# Side-chain replacements in a nanobody designed against a Leptospira putative cyclase

The target was a putative cyclase from Leptospira.

Target sequence: MSHIYLNHLLKSDTPSYANNGKLEINRTRSIKNGDTSNETELLFSNHMGTHIDAPFHFGDDGKALDEYPPDFWICEVPYTIEYFAAPEEILSLEVLFPFLEKIPKNADILILKTGFEKYRTTNLEYYCFQNPAIEPNVGLWLRKNRKLKFFGFDYISLSSRAHRNMGKESHRAFLSETLGGVSIEGDPILLIEDMKLSELGKTLNKLIVSPFLFEKADGAPVTVLAELKN

Starting nanobody, numbered sequentially rather than by an antibody scheme: QVQLQESGGGLVQAGGSLRLSCAASGTSLKRDAVGWYRQAPGKERELVASIFIYGITLYADSVKGRFTISRDNAKNTVYLQMNSLKPEDTAVYYCAVSRAPYSFGKGTVDYWGQGTQVTVSS

Computed backbone of the complex, before any changes:
Amino acid sequence: MSHIYLNHLLKSDTPSYANNGKLEINRTRSIKNGDTSNETELLFSNHMGTHIDAPFHFGDDGKALDEYPPDFWICEVPYTIEYFAAPEEILSLEVLFPFLEKIPKNADILILKTGFEKYRTTNLEYYCFQNPAIEPNVGLWLRKNRKLKFFGFDYISLSSRAHRNMGKESHRAFLSETLGGVSIEGDPILLIEDMKLSELGKTLNKLIVSPFLFEKADGAPVTVLAELKN
Amino acid sequence: QVQLQESGGGLVQAGGSLRLSCAASGTSLKRDAVGWYRQAPGKERELVASIFIYGITLYADSVKGRFTISRDNAKNTVYLQMNSLKPEDTAVYYCAVSRAPYSFGKGTVDYWGQGTQVTVSS
Repeated sequence: MSHIYLNHLLKSDTPSYANNGKLEINRTRSIKNGDTSNETELLFSNHMGTHIDAPFHFGDDGKALDEYPPDFWICEVPYTIEYFAAPEEILSLEVLFPFLEKIPKNADILILKTGFEKYRTTNLEYYCFQNPAIEPNVGLWLRKNRKLKFFGFDYISLSSRAHRNMGKESHRAFLSETLGGVSIEGDPILLIEDMKLSELGKTLNKLIVSPFLFEKADGAPVTVLAELKN
Repeated sequence: QVQLQESGGGLVQAGGSLRLSCAASGTSLKRDAVGWYRQAPGKERELVASIFIYGITLYADSVKGRFTISRDNAKNTVYLQMNSLKPEDTAVYYCAVSRAPYSFGKGTVDYWGQGTQVTVSS
């Protein structure tokens, strides 16, 4: 068994959706400058870098991250889909259905590897503004027909600046109790956005999803530790 | 020109059943979001049921278990089977189509039918 991270390191140049995030990493004490210790203050938007969206993000009646028990964060049956996505592509239910129907009924996390990660360091306009978007009915289908706790992917957000209104409805489809005034069947599926999947070449055995926990968190940066099969 | 033709409304006793039909011309319903809305006197128009591809259906809580939405792509027609009808189901029922395959709210409707009256007597 080998282990990898599926999250990006949080860095001063970490990209954010539509460049809306703020991240400051300030060394407030430095041994090299004569201090007795190295100390750092962080200021960051909680929905940037590799991060998780809680149901509370899109509904006051949704659970925040601190309302989930520890065992919730353990994924025993991960499933990976590879689908190459183009800039601004809409990932429709019709296009994805042949892949989605193959998800095991007992899968607890779905990982979508699109290869869009390649733009994260090479073309920030594509990565932050022209990312792929997921249709809302993908979320509805998954919640009704599978038992997923999480859906993770290697692009900046479930929303795309190119398709802003659809992005809001997609977040609601995965995270909320209602869509268009009617109840959504099945439990919410928490979203893990901006994942590092380039090193993922072998079948996943287990995942630990470890968010930065704080009171009533609507989302947070997340460490994702993956165990690979031999 | 897109046209939606509803049929199947009428007067029925409580506990009875009706089947509404919505036949489309000028467009194919195969990939569209198709819904049934209803409007009772003095109330706002509300979503009753919606259907998409691959088995996705949505129902208002007030009709779950009693109403079933279905689609026949060969006939380009959507149906609403209404069972165990109650006087509270009395309303004008509208077929609605959105070209966006993910649209679920009334503000996203591109085409409305003329409406068909359903009256449930006690």

All structures and outcomes below were predicted computationally, and none was verified by experiment.

## Step 1: Y54F

Y54F appeared to have no effect on predicted binding, and the starting design remained the parent. Y54, in CDR2 of the binder, lay against L93, E94 and F97 on a target helix. Phenylalanine covered the same residues, although a backbone hydrogen bond to the target's W141 was no longer seen. The hydroxyl therefore seemed dispensable on this partly hydrophobic patch.

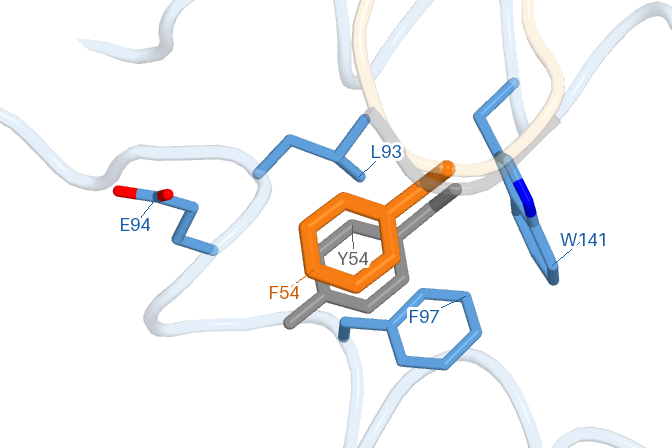
Y54F beside target residues L93, E94, F97 and W141, with the old side chain in gray, the new one in orange and the target's residues in blue. The close-ups each come from a single predicted structure, whose polar contacts are dashed; only those that persist from model to model count as bonds in the text.

## Step 2: G105S

G105S left the binder about as potent as the parent in the prediction and was not kept. Neither glycine nor serine at this CDR3 position made a persistent contact with the target. The small polar side chain was evidently accommodated but found no partner.

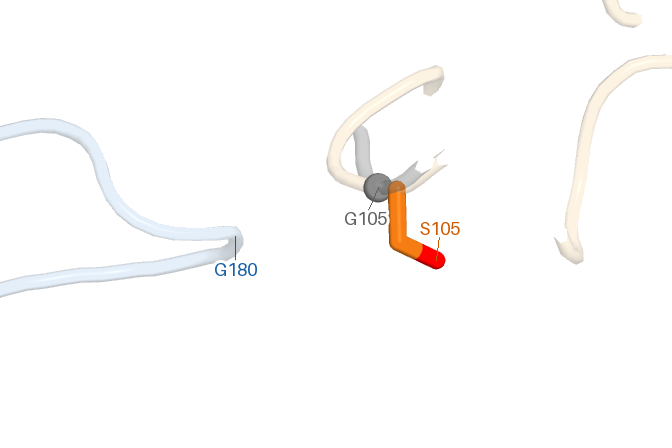
G105S, shown with target residue G180.

## Step 3: G55Y

Modeling suggested that, upon G55Y, the binder lost affinity, and the replacement was discarded. In the parent, G55 of CDR2 formed a backbone hydrogen bond with the target's K144. The variant could not be placed reliably on the target, so its contacts were unknown. Glycine permits backbone angles that other residues disfavor, and tyrosine may have distorted the CDR2 turn that presented this bond.

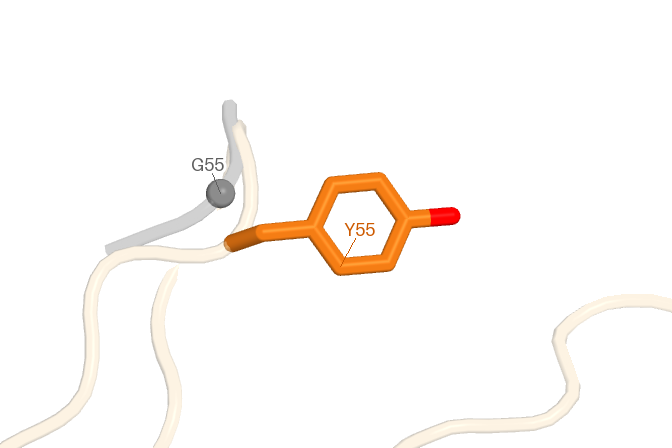
G55Y, with no target residue near enough to be drawn.

## Step 4: Y102W+F104L

Y102W+F104L was predicted to boost binding, and this variant became the parent. In CDR3, Y102 had rested on the target's E135, P136 and M166. Tryptophan retained these contacts and extended to N137 and E169. F104 had lain against the target's P136, L140 and L179, whereas leucine had no lasting contact. The binder's L58 also lost touch with target L140.

The broad indole ring, well suited to proline and methionine surfaces, plausibly outweighed these losses. Neither replacement was tested alone, however, so the gain could not be assigned to either.

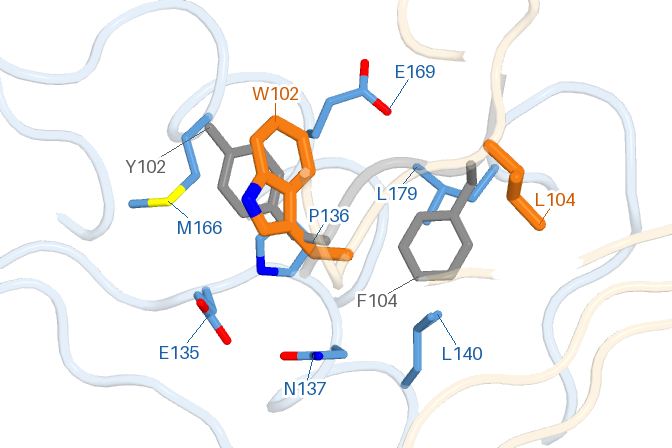
Y102W+F104L among target residues E135, P136, N137, L140, M166, E169 and L179.

## Step 5: Y54K

Y54K appeared to leave modeled binding unchanged and was not carried forward. Like tyrosine, lysine lay against the target's L93 and F97 and kept the backbone hydrogen bond to W141. It gave up the contact with E94 and formed no salt bridge in exchange. Its aliphatic stem probably substituted for the ring, suggesting that position 54 needed some nonpolar surface but not necessarily an aromatic group.

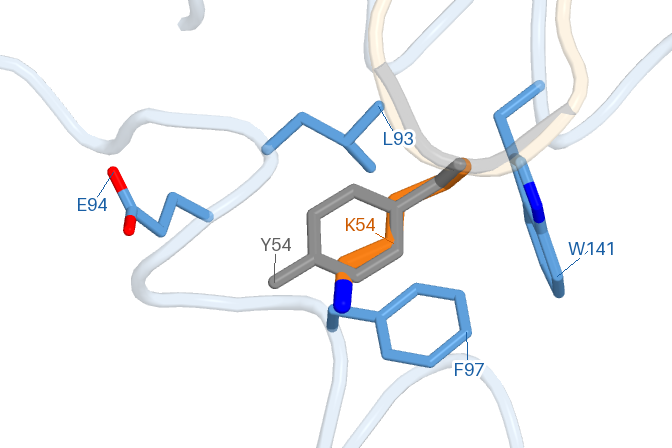
Y54K beside target residues L93, E94, F97 and W141.

## Step 6: F52Y

F52Y rendered the binder more potent than the parent in the prediction and was adopted. F52, in CDR2, had only grazed the target's L140, whereas tyrosine sat firmly against it. Nearby, the binder's L58 regained its contact with L140, and its Y59 formed a main-chain hydrogen bond with the backbone of target S183. No hydrogen bond was seen for the added hydroxyl itself, so the benefit may have come from a better seating of CDR2 across the target's helix and the neighboring loop.

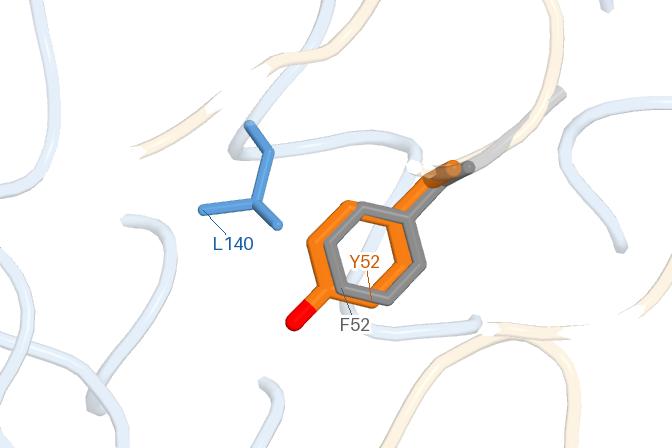
F52Y, shown with target residue L140.

## Step 7: I53W+I56W

Modeling suggested that, upon I53W+I56W, the binder lost much of its affinity, and the parent was retained. Both isoleucines belonged to CDR2, with I53 contacting the target's L93 and E94, and I56 nestled against N137, L140 and W141. No credible binding mode emerged for the variant. Tryptophan may have been too bulky for sites already fitted closely against the target's helices, although either replacement, or both, could have been responsible.

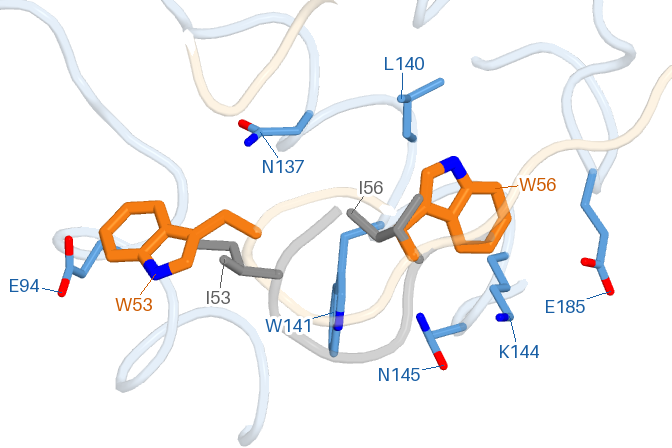
I53W+I56W laid onto the parent's pose, with target residues E94, N137, L140, W141, K144, N145 and E185.

## Step 8: R31K+Y52S

R31K+Y52S was predicted to compromise binding severely and was rejected. In the parent, R31 of CDR1 formed a salt bridge with the target's E94, and Y52 covered target L140. The variant's position on the target was too uncertain to interpret. Lysine preserved the positive charge, whereas serine removed an entire ring from a hydrophobic contact. Y52S was thus the likelier cause on chemical grounds, but it was not tested separately.

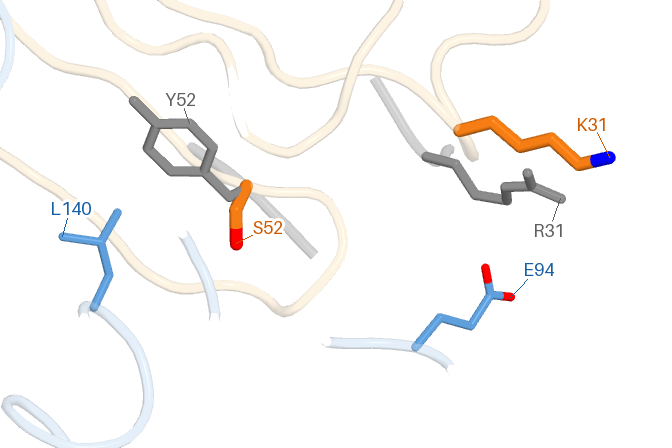
R31K+Y52S superimposed on the parent's pose, with target residues E94 and L140.

## Step 9: R31E

R31E appeared to make little difference to predicted binding, and the parent stayed as it was. The salt bridge from the binder's R31 to the target's E94 gave way to two negative charges in close proximity. The contacts alone did not explain why this was tolerated, though exposed ion pairs often contribute little because water screens them. The tolerance also strengthened the suspicion that the loss in step 8 arose at position 52.

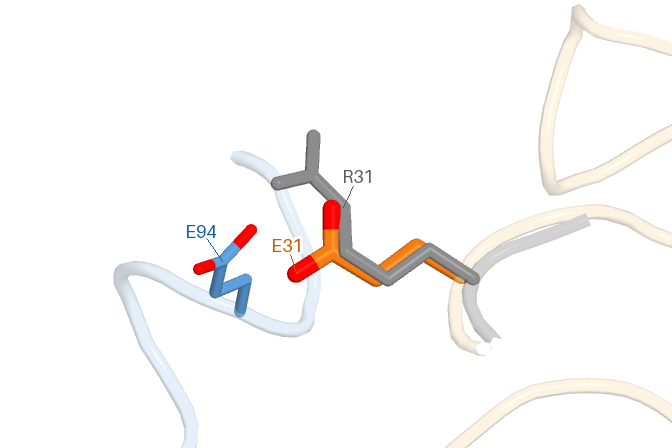
R31E, shown with target residue E94.

## Step 10: R31E+L58K

R31E+L58K rendered the binder far less potent than the parent in the prediction and was not kept. The parent's L58, in CDR2, lay between the target's helical L140 and its loop residues V182 and S183. The variant yielded no dependable complex. Because R31E alone had been neutral in the same parent, the loss pointed to L58K, although a joint effect was not excluded. Lysine would have brought a charge into a largely nonpolar site that appeared to fit leucine closely.

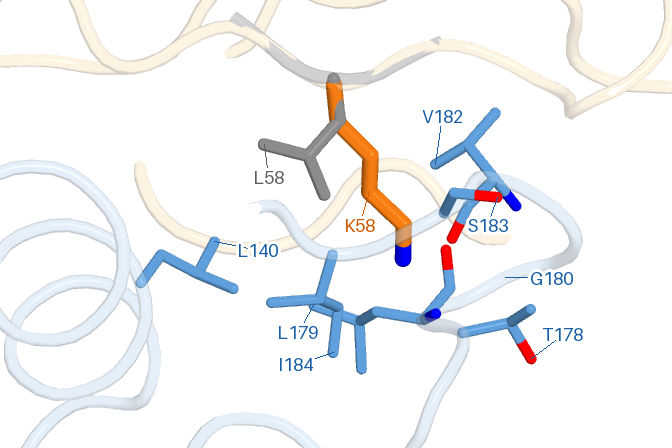
L58K laid onto the parent's pose, with target residues L140, T178, L179, G180, V182, S183 and I184.

## Step 11: G105R

Modeling suggested that, upon G105R, the binder gained affinity, and the variant became the parent. Where glycine had made no sustained contact, arginine reached from CDR3 to the target's E169, lay along it and formed a salt bridge. It also approached the target's positively charged R172, but any repulsion was apparently outweighed. The contrast with serine in step 2, albeit in an earlier parent, suggested that this position benefited from length and positive charge.

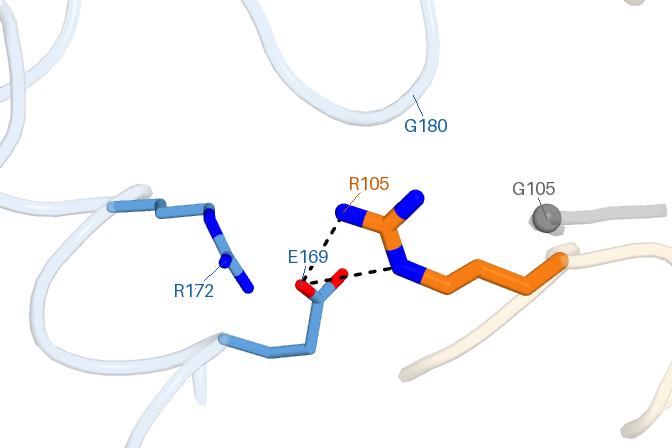
G105R with target residues E169, R172 and G180.

## Step 12: L58I

L58I was predicted to compromise binding sharply and was discarded. In the parent, the binder's L58 was surrounded by the target's L140, V182, S183 and I184. With isoleucine, no well-defined complex was obtained. The two residues share size and hydrophobicity, but isoleucine branches closer to the backbone. Together with step 10, this implied that the site depended on the shape of leucine and that nonpolar character alone was insufficient.

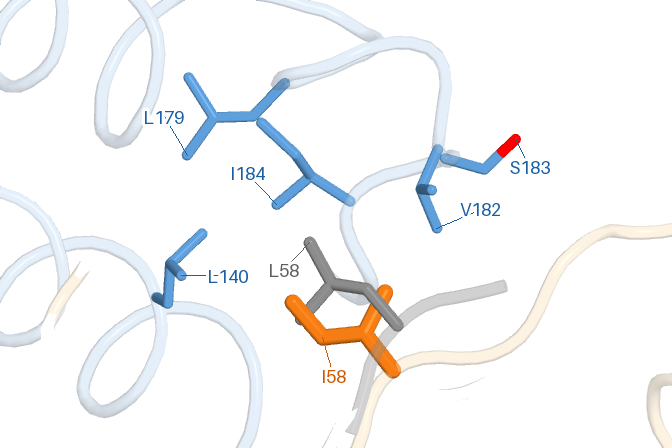
L58I with target residues L140, L179, V182, S183 and I184.

## Step 13: Y54F+V109I

Y54F+V109I appeared to have no effect on modeled binding, and neither replacement was carried forward. Phenylalanine at binder position 54 again matched tyrosine in covering the target's L93, E94 and F97. At position 109 in CDR3, neither valine nor isoleucine engaged the target consistently. Both conservative replacements thus seemed to leave the interface essentially intact.

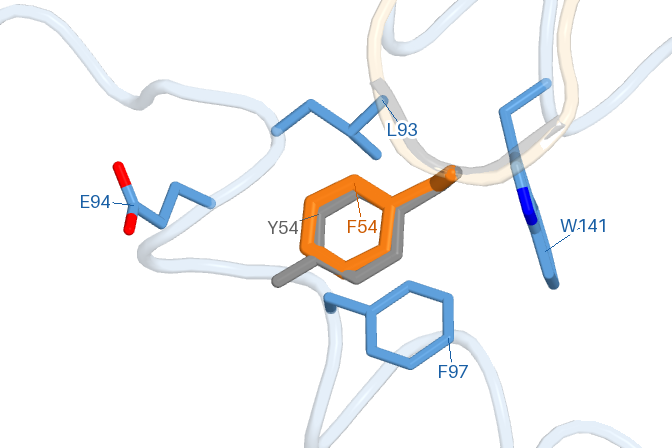
Y54F beside target residues L93, E94, F97 and W141.

## Step 14: A100I

A100I rendered the binder more potent than the parent in the prediction and was adopted. Neither alanine nor isoleucine at this CDR3 position held a stable contact with the target, so the contacts did not account for the gain. One possibility was that the larger, β-branched side chain steadied the loop just ahead of the binder's P101 and W102, both of which touched the target.

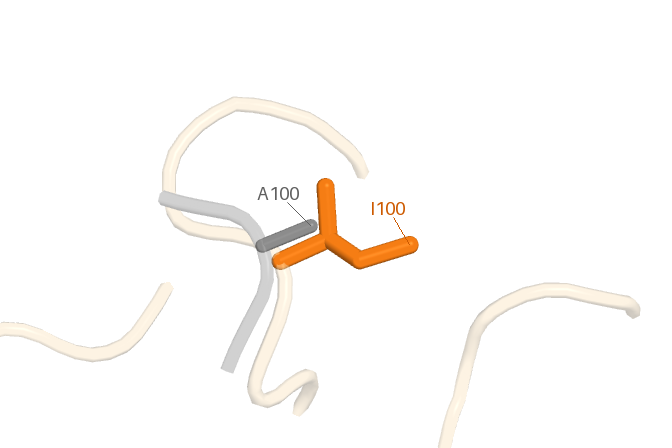
A100I, with no target residue near enough to be drawn.

## Final design and the preferences of the target

The best design carried F52Y+A100I+Y102W+F104L+G105R. It was predicted to bind far better than the starting nanobody, and its interface was modeled with confidence.

Final sequence: QVQLQESGGGLVQAGGSLRLSCAASGTSLKRDAVGWYRQAPGKERELVASIYIYGITLYADSVKGRFTISRDNAKNTVYLQMNSLKPEDTAVYYCAVSRIPWSLRKGTVDYWGQGTQVTVSS

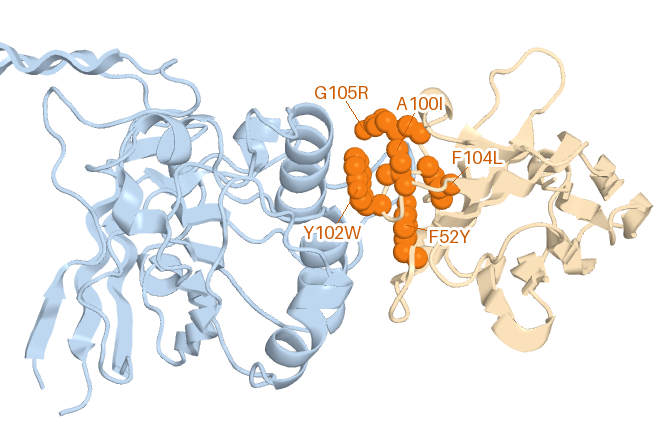
The whole final complex, with the target in pale blue, the binder in pale orange and the side chains that differ from the start as orange spheres.

The predictions favored an interface built on a closely fitted CDR2. Leucine was preferred at binder position 58, against the target's L140 and V182–I184 loop, and glycine at 55, whose backbone bonded to target K144. Tyrosine was favored at 52, although its own contact with L140 was not evident in the final complex. Isoleucines at 53 and 56 suited the helical surfaces at target L93 and at N137, L140 and W141, respectively. Alongside these, the binder's L47 contacted target V182, and its Y59 and D61 hydrogen-bonded to S183.

In CDR3, the predictions favored tryptophan at 102, tested only together with leucine at 104, over the target's E135, P136, M166 and E169. They also favored arginine at 105 to pair with E169, and isoleucine at 100 for reasons that remained unclear. The backbone of the binder's P101 supplied a hydrogen bond to target N137.

Binder positions 31 and 54 were permissive, the former tolerating charge reversal and the latter accepting tyrosine, phenylalanine or lysine. The predictions argued against a bulky residue at 55, tryptophans at 53 and 56 together, a charged or β-branched residue at 58 and, less certainly, a small polar residue at 52.